# Varying an antibody Fv against an antibiotic biosynthesis monooxygenase

The target was an antibiotic biosynthesis monooxygenase from Pseudomonadota: MIIVAGYLTVDPGQLTTFERAIAEVVDTVRKEDGCLHYSVLAEDRERGRINVTEVWRDQAAVDTHLAQPWIKDLFARVLPLIKSTDAPIYEVVGVRERHG

The starting Fv, with its heavy chain (HC) and light chain (LC) each numbered sequentially, was: VH: QVQLLESGGKLVKPGGSLRLSCAASGFTFSNFLMIWIRQAPGKGLEWISYIRHRDGKKIYADSLMGRFTISRDNAKNSLYLQMNSLRTEDTAVYYCARGLFLYYLGGVLLFRIDHWGQGTLVTVSS VL: DIVMTQSPLSLPVTPGEPASISCRSSQSSEFFDEYSQLEWYLQKPGQSPQLLIYLVEVRYSGVPDRFSGSGSGTDFTLKISRVEAEDAGVYYCMQFYNKLLTFGGGTKVEIK

The two are predicted to dock like this:
């Protein structure tokens, strides 16, 4: 299981443009086989801070996601808007129930 | 305004050591990859090293053969280059630079060097 | 190891005329865009380098639209549609590939 969790920052004036690009694909991504969670949402609009959380079942699900025909167009639209990033990828060795 | 200010460049004899510093301001230093690039007199740009912000992973150009060490202090918004066993070929202007780095799902999607300092001159001569 | 070859080495240009600079990488682009991390930098006389283009064709903030980048595979081009006096300097391409940064040798653009 693979997790992306963290933040992106865009110029505040470009936040709506970023959100439109994500909104066009979000429902498609959430229906992909192996997409367990997908959320890319503004956290602080005044600073252009965006929360990123994605959960993928395995590497094969990730590879299929990145091979989608619309992925290049999405990246071409959003990558120029990004000022900074702090969204690492985690390899998950297990899932446990919360105690308490 | 993003500012990067290198310091520590001076005349050093072959075989000597020197530590360069770069003071950063105007951005969240801990969110950016930091880079050293040099330019010998009358020559082109040569990448030396970068250090990733999150895990501190250091990548070096092969030509340095372990003589240089990059480091950063996020609390002081500072980047460093420790240079040992200096040679005349190390004579150059040394630039501090800021890199934007996005790693996504097994690949690097974005790497760009969007701000450069003014440079500090290191001269290695007898 | 990657070698980035730029041509021409020197390019005298009359103001108002177009200019074209070529960059060739010894490493071909991979199938996926992650390997198309090609960038263009300008170093004006007496100044530090500045970013012009990244991701082959994307202009950095504040870069005039007379600058455009193109290319794929091993061959990339920077074009200036109408050269201005302030465009004088040395232009460098740079490729990020397999964790390493490699600069081209530079193209000196001179305004006549």
């Amino acid at each position: 299981m693979i997790i992306v969790a963290g933040y992106l920052t865009v110029d505040p004036g470009q936040l709506t443009t970023f959100e439109r690009a994500i909104a066009e694909v979000v429902d498609t991504v959430r229906k992909e086989d192996g997409c367990l969670h997908y959320s890319v949402l503004a956290e602080d609009r005044e600073r252009g801070r965006i929360n990123v959380t994605e959960v993928w079942r395995d590497q094969a699900a990730v590879d299929t996601h990145l091979a989608q025909p619309w992925i290049k167009d999405l990246f071409a639209r959003v990558l120029p808007l990004i000022k900074s990033t702090d969204a690492p990828i985690y390899e998950v060795v297990g899932v446990r129930e919360r105690h308490g | 305004q993003v500012q990067l200010l290198e310091s520590g460049g001076k005349l050093v004899k072959p075989g000597g050591s020197l530590r360069l510093s770069c003071a950063a301001s105007g951005f969240t230093f801990s969110n950016f990859l930091m880079i050293w690039i040099r330019q010998a007199p009358g020559k082109g740009l040569e990448w030396i090293s970068y250090i990733r912000h999150r895990d501190g992973k250091k990548i070096y150009a092969d030509s340095l053969m372990g003589r240089f060490t990059i480091s950063r202090d996020n609390a002081k918004n500072s980047l460093y280059l420790q240079m040992n066993s200096l040679r005349t070929e190390d004579t150059a202007v040394y630039y501090c630079a800021r890199g934007l780095f996005l790693y996504y799902l097994g690949g690097v999607l974005l790497f760009r060097i969007d701000h450069w300092g003014q440079g500090t001159l290191v001269t290695v001569s007898s | 190891d990657i070698v980035m070859t730029q041509s021409p080495l020197s390019l005298p240009v009359t103001p108002g005329e177009p200019a074209s600079i070529s960059c060739r990488s010894s490493q071909s682009s991979e199938f996926f865009d992650e390997y198309s991390q090609l960038e263009w930098y300008l170093q004006k006389p007496g100044q530090s380098p500045q970013l012009l283009i990244y991701l082959v064709e994307v202009r950095y903030s504040g870069v005039p639209d007379r600058f455009s980048g193109s290319g794929s595979g091993t061959d990339f081009t920077l074009k200036i549609s109408r050269v201005e006096a302030e465009d004088a300097g040395v232009y460098y391409c740079m490729q990020f590939y397999n964790k390493l940064l490699t600069f081209g040798g530079g193209t000196k653009v001179e305004i006549k």

All structures and binding changes were computational predictions, and none was checked by experiment.

## 1. HC Phe111

The mutant with alanine in place of HC Phe111 showed reduced predicted binding and was dropped. The phenylalanine, in CDR-H3, had no stable contact with the target, yet without it the complex could not be modelled reliably. The ring may have supported the loop's shape.

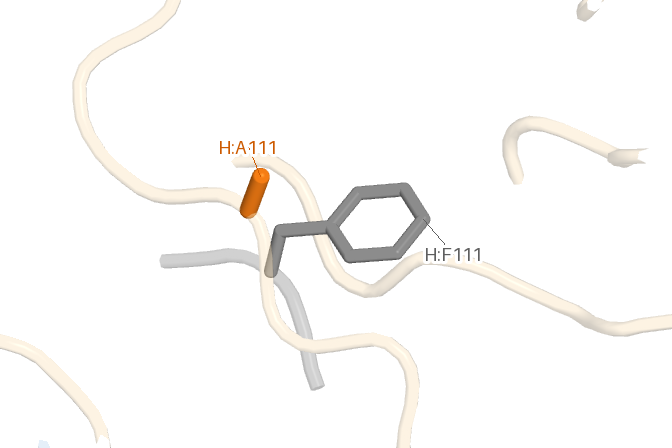
Alanine (orange) in place of HC Phe111 (gray), with no target residue (blue in other close-ups) near enough to draw. Each close-up shows one of several predicted models, with close polar atoms joined by dashes; only those that persist from model to model count as bonds in the text.

## 2. HC Leu102 and LC Glu57

With phenylalanine in place of HC Leu102 and serine in place of LC Glu57, the Fv seemed in the model to bind about as strongly as the starting design. The leucine had rested against target Thr85, while the larger ring also reached Leu8, Leu79 and Ile82. LC position 57 had no lasting contact either way. The extra packing brought no net benefit, and the pair was not kept.

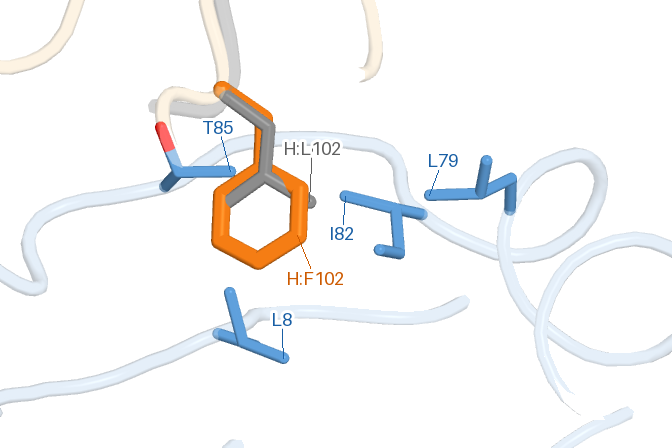
Phenylalanine in place of HC Leu102, with target Leu8, Leu79, Ile82 and Thr85.

## 3. HC Arg112

The predicted binding call for asparagine in place of HC Arg112 was a large loss. The arginine had hydrogen-bonded to the backbone of target Ile82, and the mutant had no dependable binding pose. Asparagine was probably too short to make that bond, so arginine stayed.

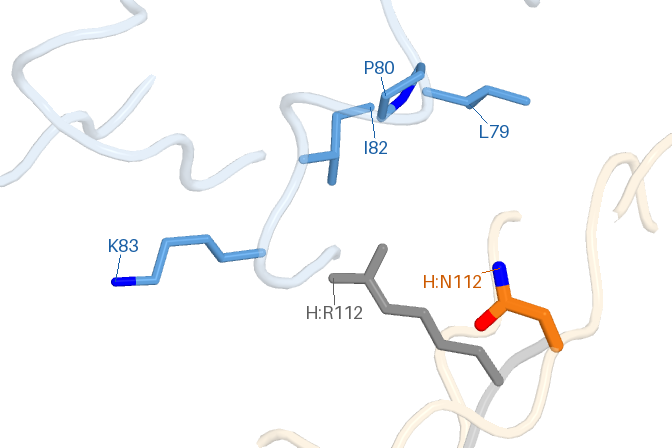
Asparagine in place of HC Arg112, with target Leu79, Pro80, Ile82 and Lys83.

## 4. HC Leu110

With isoleucine in place of HC Leu110, binding was expected to fall far below that of the starting design. The leucine had only grazed target Leu79, too little to explain the loss or the mutant's uncertain placement. Isoleucine branches closer to the backbone, which may have distorted CDR-H3. Leucine was retained.

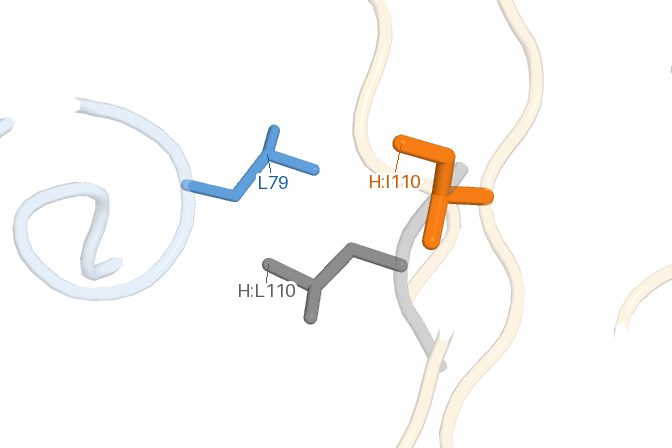
Isoleucine in place of HC Leu110, with target Leu79.

## 5. HC Leu102 and HC Gly107

The mutant with phenylalanine in place of HC Leu102 and isoleucine in place of HC Gly107 showed improved predicted binding. The ring again extended from target Thr85 to Leu8, Leu79 and Ile82. Where glycine had made no stable contact, isoleucine lay against target Leu66, which LC Phe32 no longer touched.

Both substitutions covered hydrophobic surface, a plausible source of the gain. Comparison with mutant 2 pointed toward the isoleucine, but neither was tested alone. Both were carried forward in the best design so far.

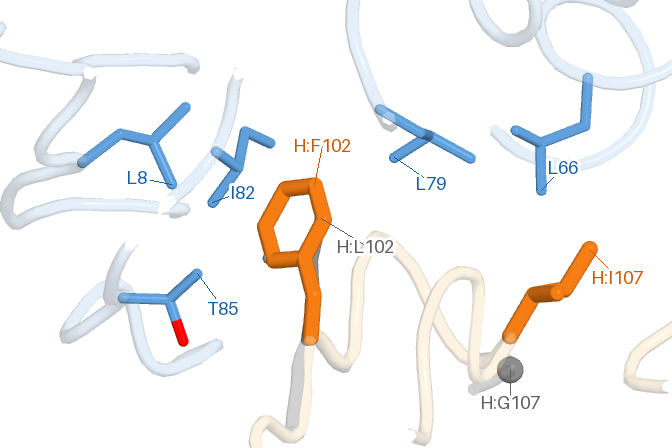
Phenylalanine in place of HC Leu102 and isoleucine in place of HC Gly107, with target Leu8, Leu66, Leu79, Ile82 and Thr85.

## 6. HC Leu100

Valine in place of HC Leu100 appeared to give stronger modelled binding than the best design so far. Leucine had packed against target Lys83 and Ser84, whereas valine only brushed Ile82 and Lys83. However, HC Leu110 now settled onto target Leu79 and Ile82, and HC Arg54 onto target Asp86. The smaller side chain may have let other residues sit closer, and it was kept.

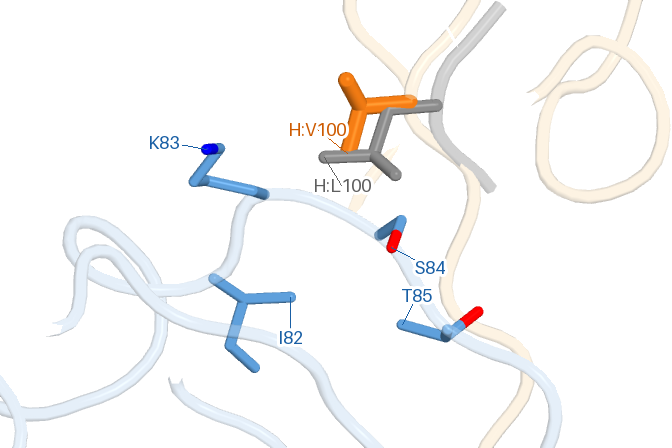
Valine in place of HC Leu100, with target Ile82, Lys83, Ser84 and Thr85.

## 7. LC Val58

The computed binding call for asparagine in place of LC Val58 was a gain. Both side chains rested on target Pro80, so the local contacts did not explain it. Elsewhere, LC Phe32 gained contact with target Lys72, perhaps through a small shift of the light chain. This mutant became the best design so far.

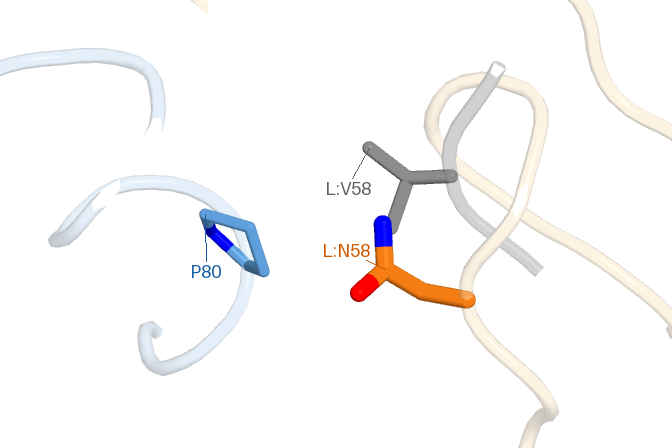
Asparagine in place of LC Val58, with target Pro80.

## 8. HC Phe102 and HC Leu105

Once isoleucine stood in place of HC Phe102 and threonine in place of HC Leu105, binding was expected to decrease sharply. The isoleucine lost target Leu8 and picked up Ser84. HC Leu105 had nestled among target Val4, Trp56, Val62 and Leu66, but threonine kept only Val62 and hydrogen-bonded to Glu54. HC Tyr104 meanwhile traded its bond to target Glu54 for one to Tyr38.

New hydrogen bonds apparently could not repay the lost hydrophobic packing, although the two substitutions' effects could not be separated. Both were discarded.

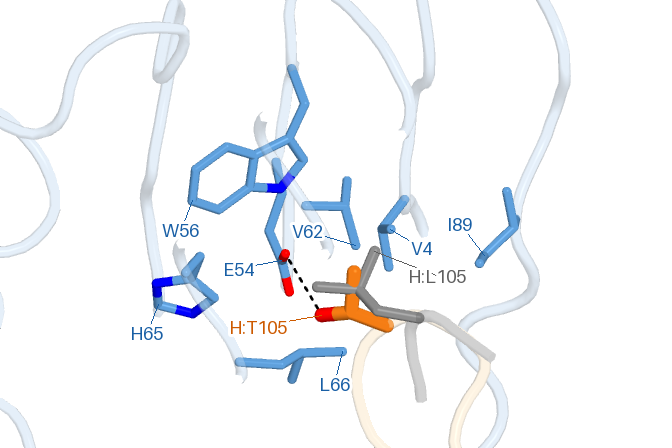
Threonine in place of HC Leu105, with target residues including Val4, Glu54, Trp56, Val62 and Leu66.

## 9. HC Asn31

The mutant with histidine in place of HC Asn31 showed essentially unchanged predicted binding. Asparagine had skimmed target Thr85 and Asp86, while histidine packed against Asp86 and hydrogen-bonded to it. That bond may have done little more than replace bonds to water. The substitution was not adopted.

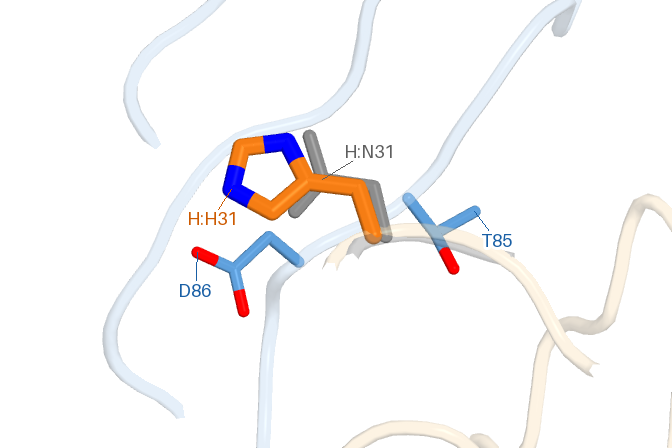
Histidine in place of HC Asn31, with target Thr85 and Asp86.

## 10. HC Tyr104 and LC Phe32

With leucine in place of HC Tyr104 and tryptophan in place of LC Phe32, the modelled Fv seemed to bind far less strongly than the best design so far. Tyrosine had hydrogen-bonded to target Glu54 and His65 and packed against Glu54, Leu66 and Phe75. Leucine, with neither ring nor hydroxyl, retained only Phe75. Tryptophan preserved its position's contacts with target Lys72 and Phe75 and added Ile71. Losing the tyrosine was thus the likelier cause, though it was not isolated, and neither substitution was kept.

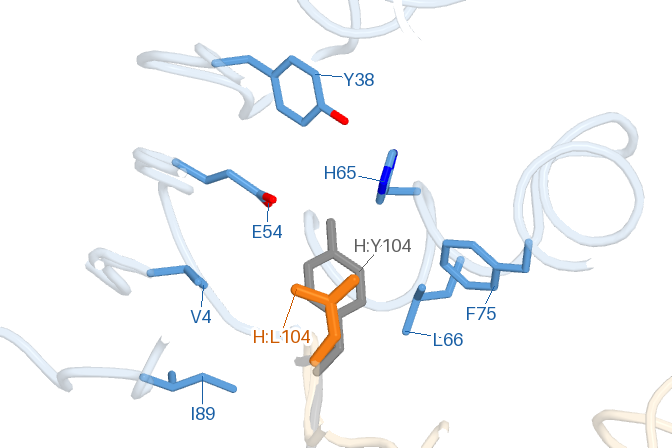
Leucine in place of HC Tyr104, with target residues including Glu54, His65, Leu66 and Phe75.

## 11. HC His53 and HC Val100

For glutamine in place of HC His53 together with aspartate in place of HC Val100, the predicted call was a large loss of binding. Glutamine gave up the histidine's hydrogen bond to the backbone of target Thr85. Aspartate hardly reached target Lys83, where valine had packed, and formed no salt bridge despite the opposite charges. The missing bond, a poorly compensated charge or both could have been responsible. The pair was rejected.

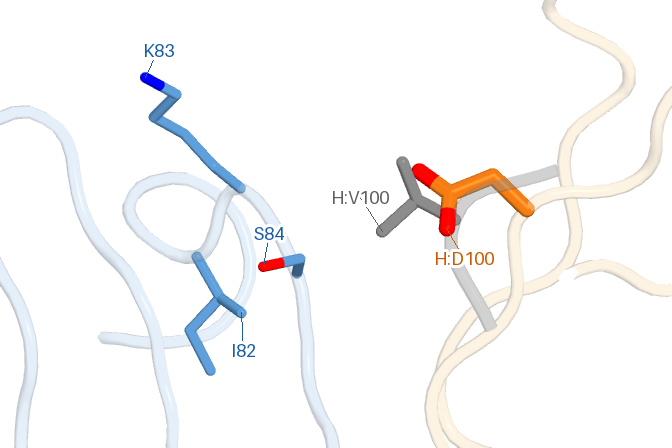
Aspartate in place of HC Val100, with target Ile82, Lys83 and Ser84.

## 12. HC Arg112

With isoleucine in place of HC Arg112, binding was expected to drop steeply from the best design so far. The nonpolar side chain could not hydrogen-bond to the backbone of target Ile82. HC Leu110 also lost that residue, and LC Tyr54 lost its hold on target Pro80. The arginine, which was retained, seemed to steady the surrounding interface.

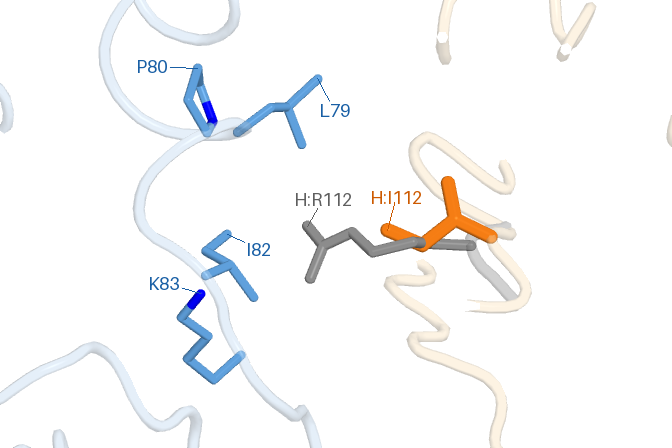
Isoleucine in place of HC Arg112, with target Leu79, Pro80, Ile82 and Lys83.

## 13. LC Asp33

The mutant with phenylalanine in place of LC Asp33 showed about the same computed binding and was set aside. Aspartate had no persistent contact, while the ring lay against target Lys72 and Phe75. LC Phe32 already covered both, so a second ring may have had little to add.

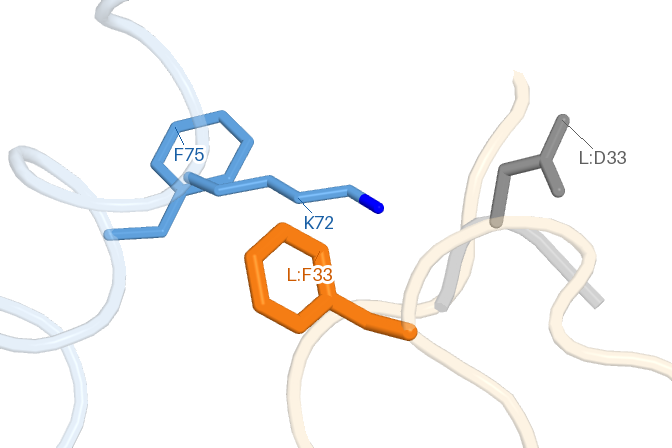
Phenylalanine in place of LC Asp33, with target Lys72 and Phe75 and the old binder overlaid on the new pose.

## 14. LC Glu34

With aspartate in place of LC Glu34, the Fv appeared in the prediction to bind about as strongly as the best design so far. Neither acidic residue engaged the target consistently. Neighbours gained contacts, including a backbone hydrogen bond between LC Asp33 and target Lys72, without evident benefit. Glutamate stayed.

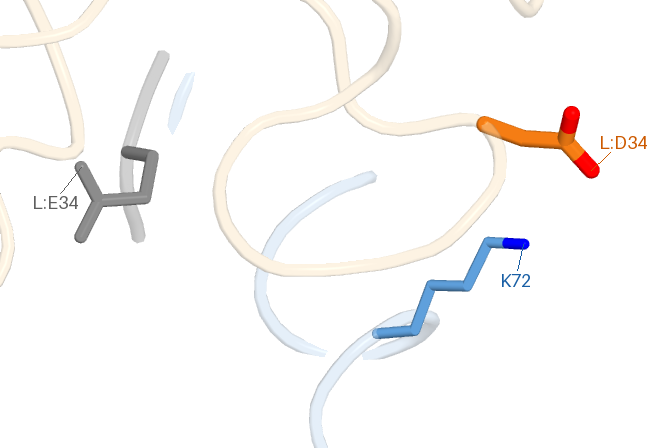
Aspartate in place of LC Glu34, with target Lys72 and the old binder overlaid on the new pose.

## 15. HC Arg112

The predicted binding call for lysine in place of HC Arg112 was a loss. Lysine preserved the positive charge but not the bond to the backbone of target Ile82, and HC Val100, HC Leu110 and LC Leu55 each lost some packing. Together with the asparagine and isoleucine mutants, this suggested a need for arginine's reach and guanidinium group. Lysine was not kept.

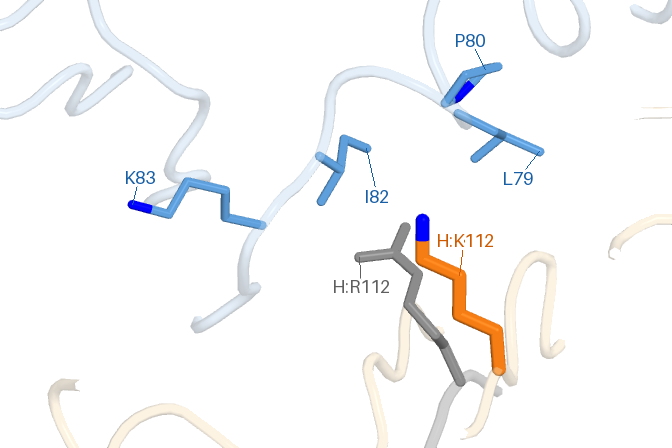
Lysine in place of HC Arg112, with target Leu79, Pro80, Ile82 and Lys83.

## The resulting design

Mutant 7 was the best overall, with far better predicted binding than the start and a confidently modelled interface. It carried HC Val100, HC Phe102, HC Ile107 and LC Asn58.

Its sequence was: VH: QVQLLESGGKLVKPGGSLRLSCAASGFTFSNFLMIWIRQAPGKGLEWISYIRHRDGKKIYADSLMGRFTISRDNAKNSLYLQMNSLRTEDTAVYYCARGVFFYYLGIVLLFRIDHWGQGTLVTVSS VL: DIVMTQSPLSLPVTPGEPASISCRSSQSSEFFDEYSQLEWYLQKPGQSPQLLIYLVENRYSGVPDRFSGSGSGTDFTLKISRVEAEDAGVYYCMQFYNKLLTFGGGTKVEIK

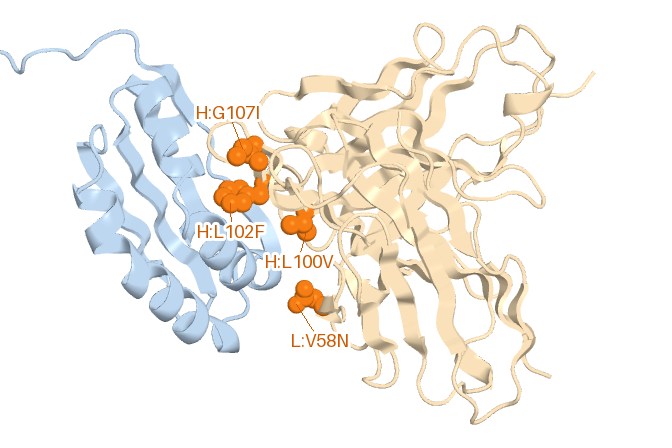
The final complex, with the target pale blue, the binder pale orange and the side chains that differ from the start as orange spheres.

## What the predictions favored

The predictions favored a largely hydrophobic CDR-H3. HC Leu105 sat among target Val4, Trp56, Val62 and Leu66, while HC Leu109 and HC Leu110 covered target Phe75, Leu79 and Ile82. An aromatic ring at HC 102, reaching target Leu8, was favored together with isoleucine at HC 107. Compact valine suited HC 100, and asparagine suited LC 58, beside target Pro80.

The best design also preserved specific polar contacts: HC Tyr104 with target Glu54 and His65, and a salt bridge from HC Arg54 to target Asp86. HC Arg112, HC His53 and LC Tyr54 bonded to the target backbone at Ile82, Thr85 and Pro80, respectively.

The predictions argued against replacing HC Arg112, even with lysine, and against disturbing HC Leu110 or HC Phe111, however little they touched the target at first. On the less certain evidence of paired substitutions, they also disfavored polar residues at HC 100 and HC 105 and the removal of HC Tyr104 or HC His53. Extra contacts from HC 31 or LC 33 alone did not improve predicted binding.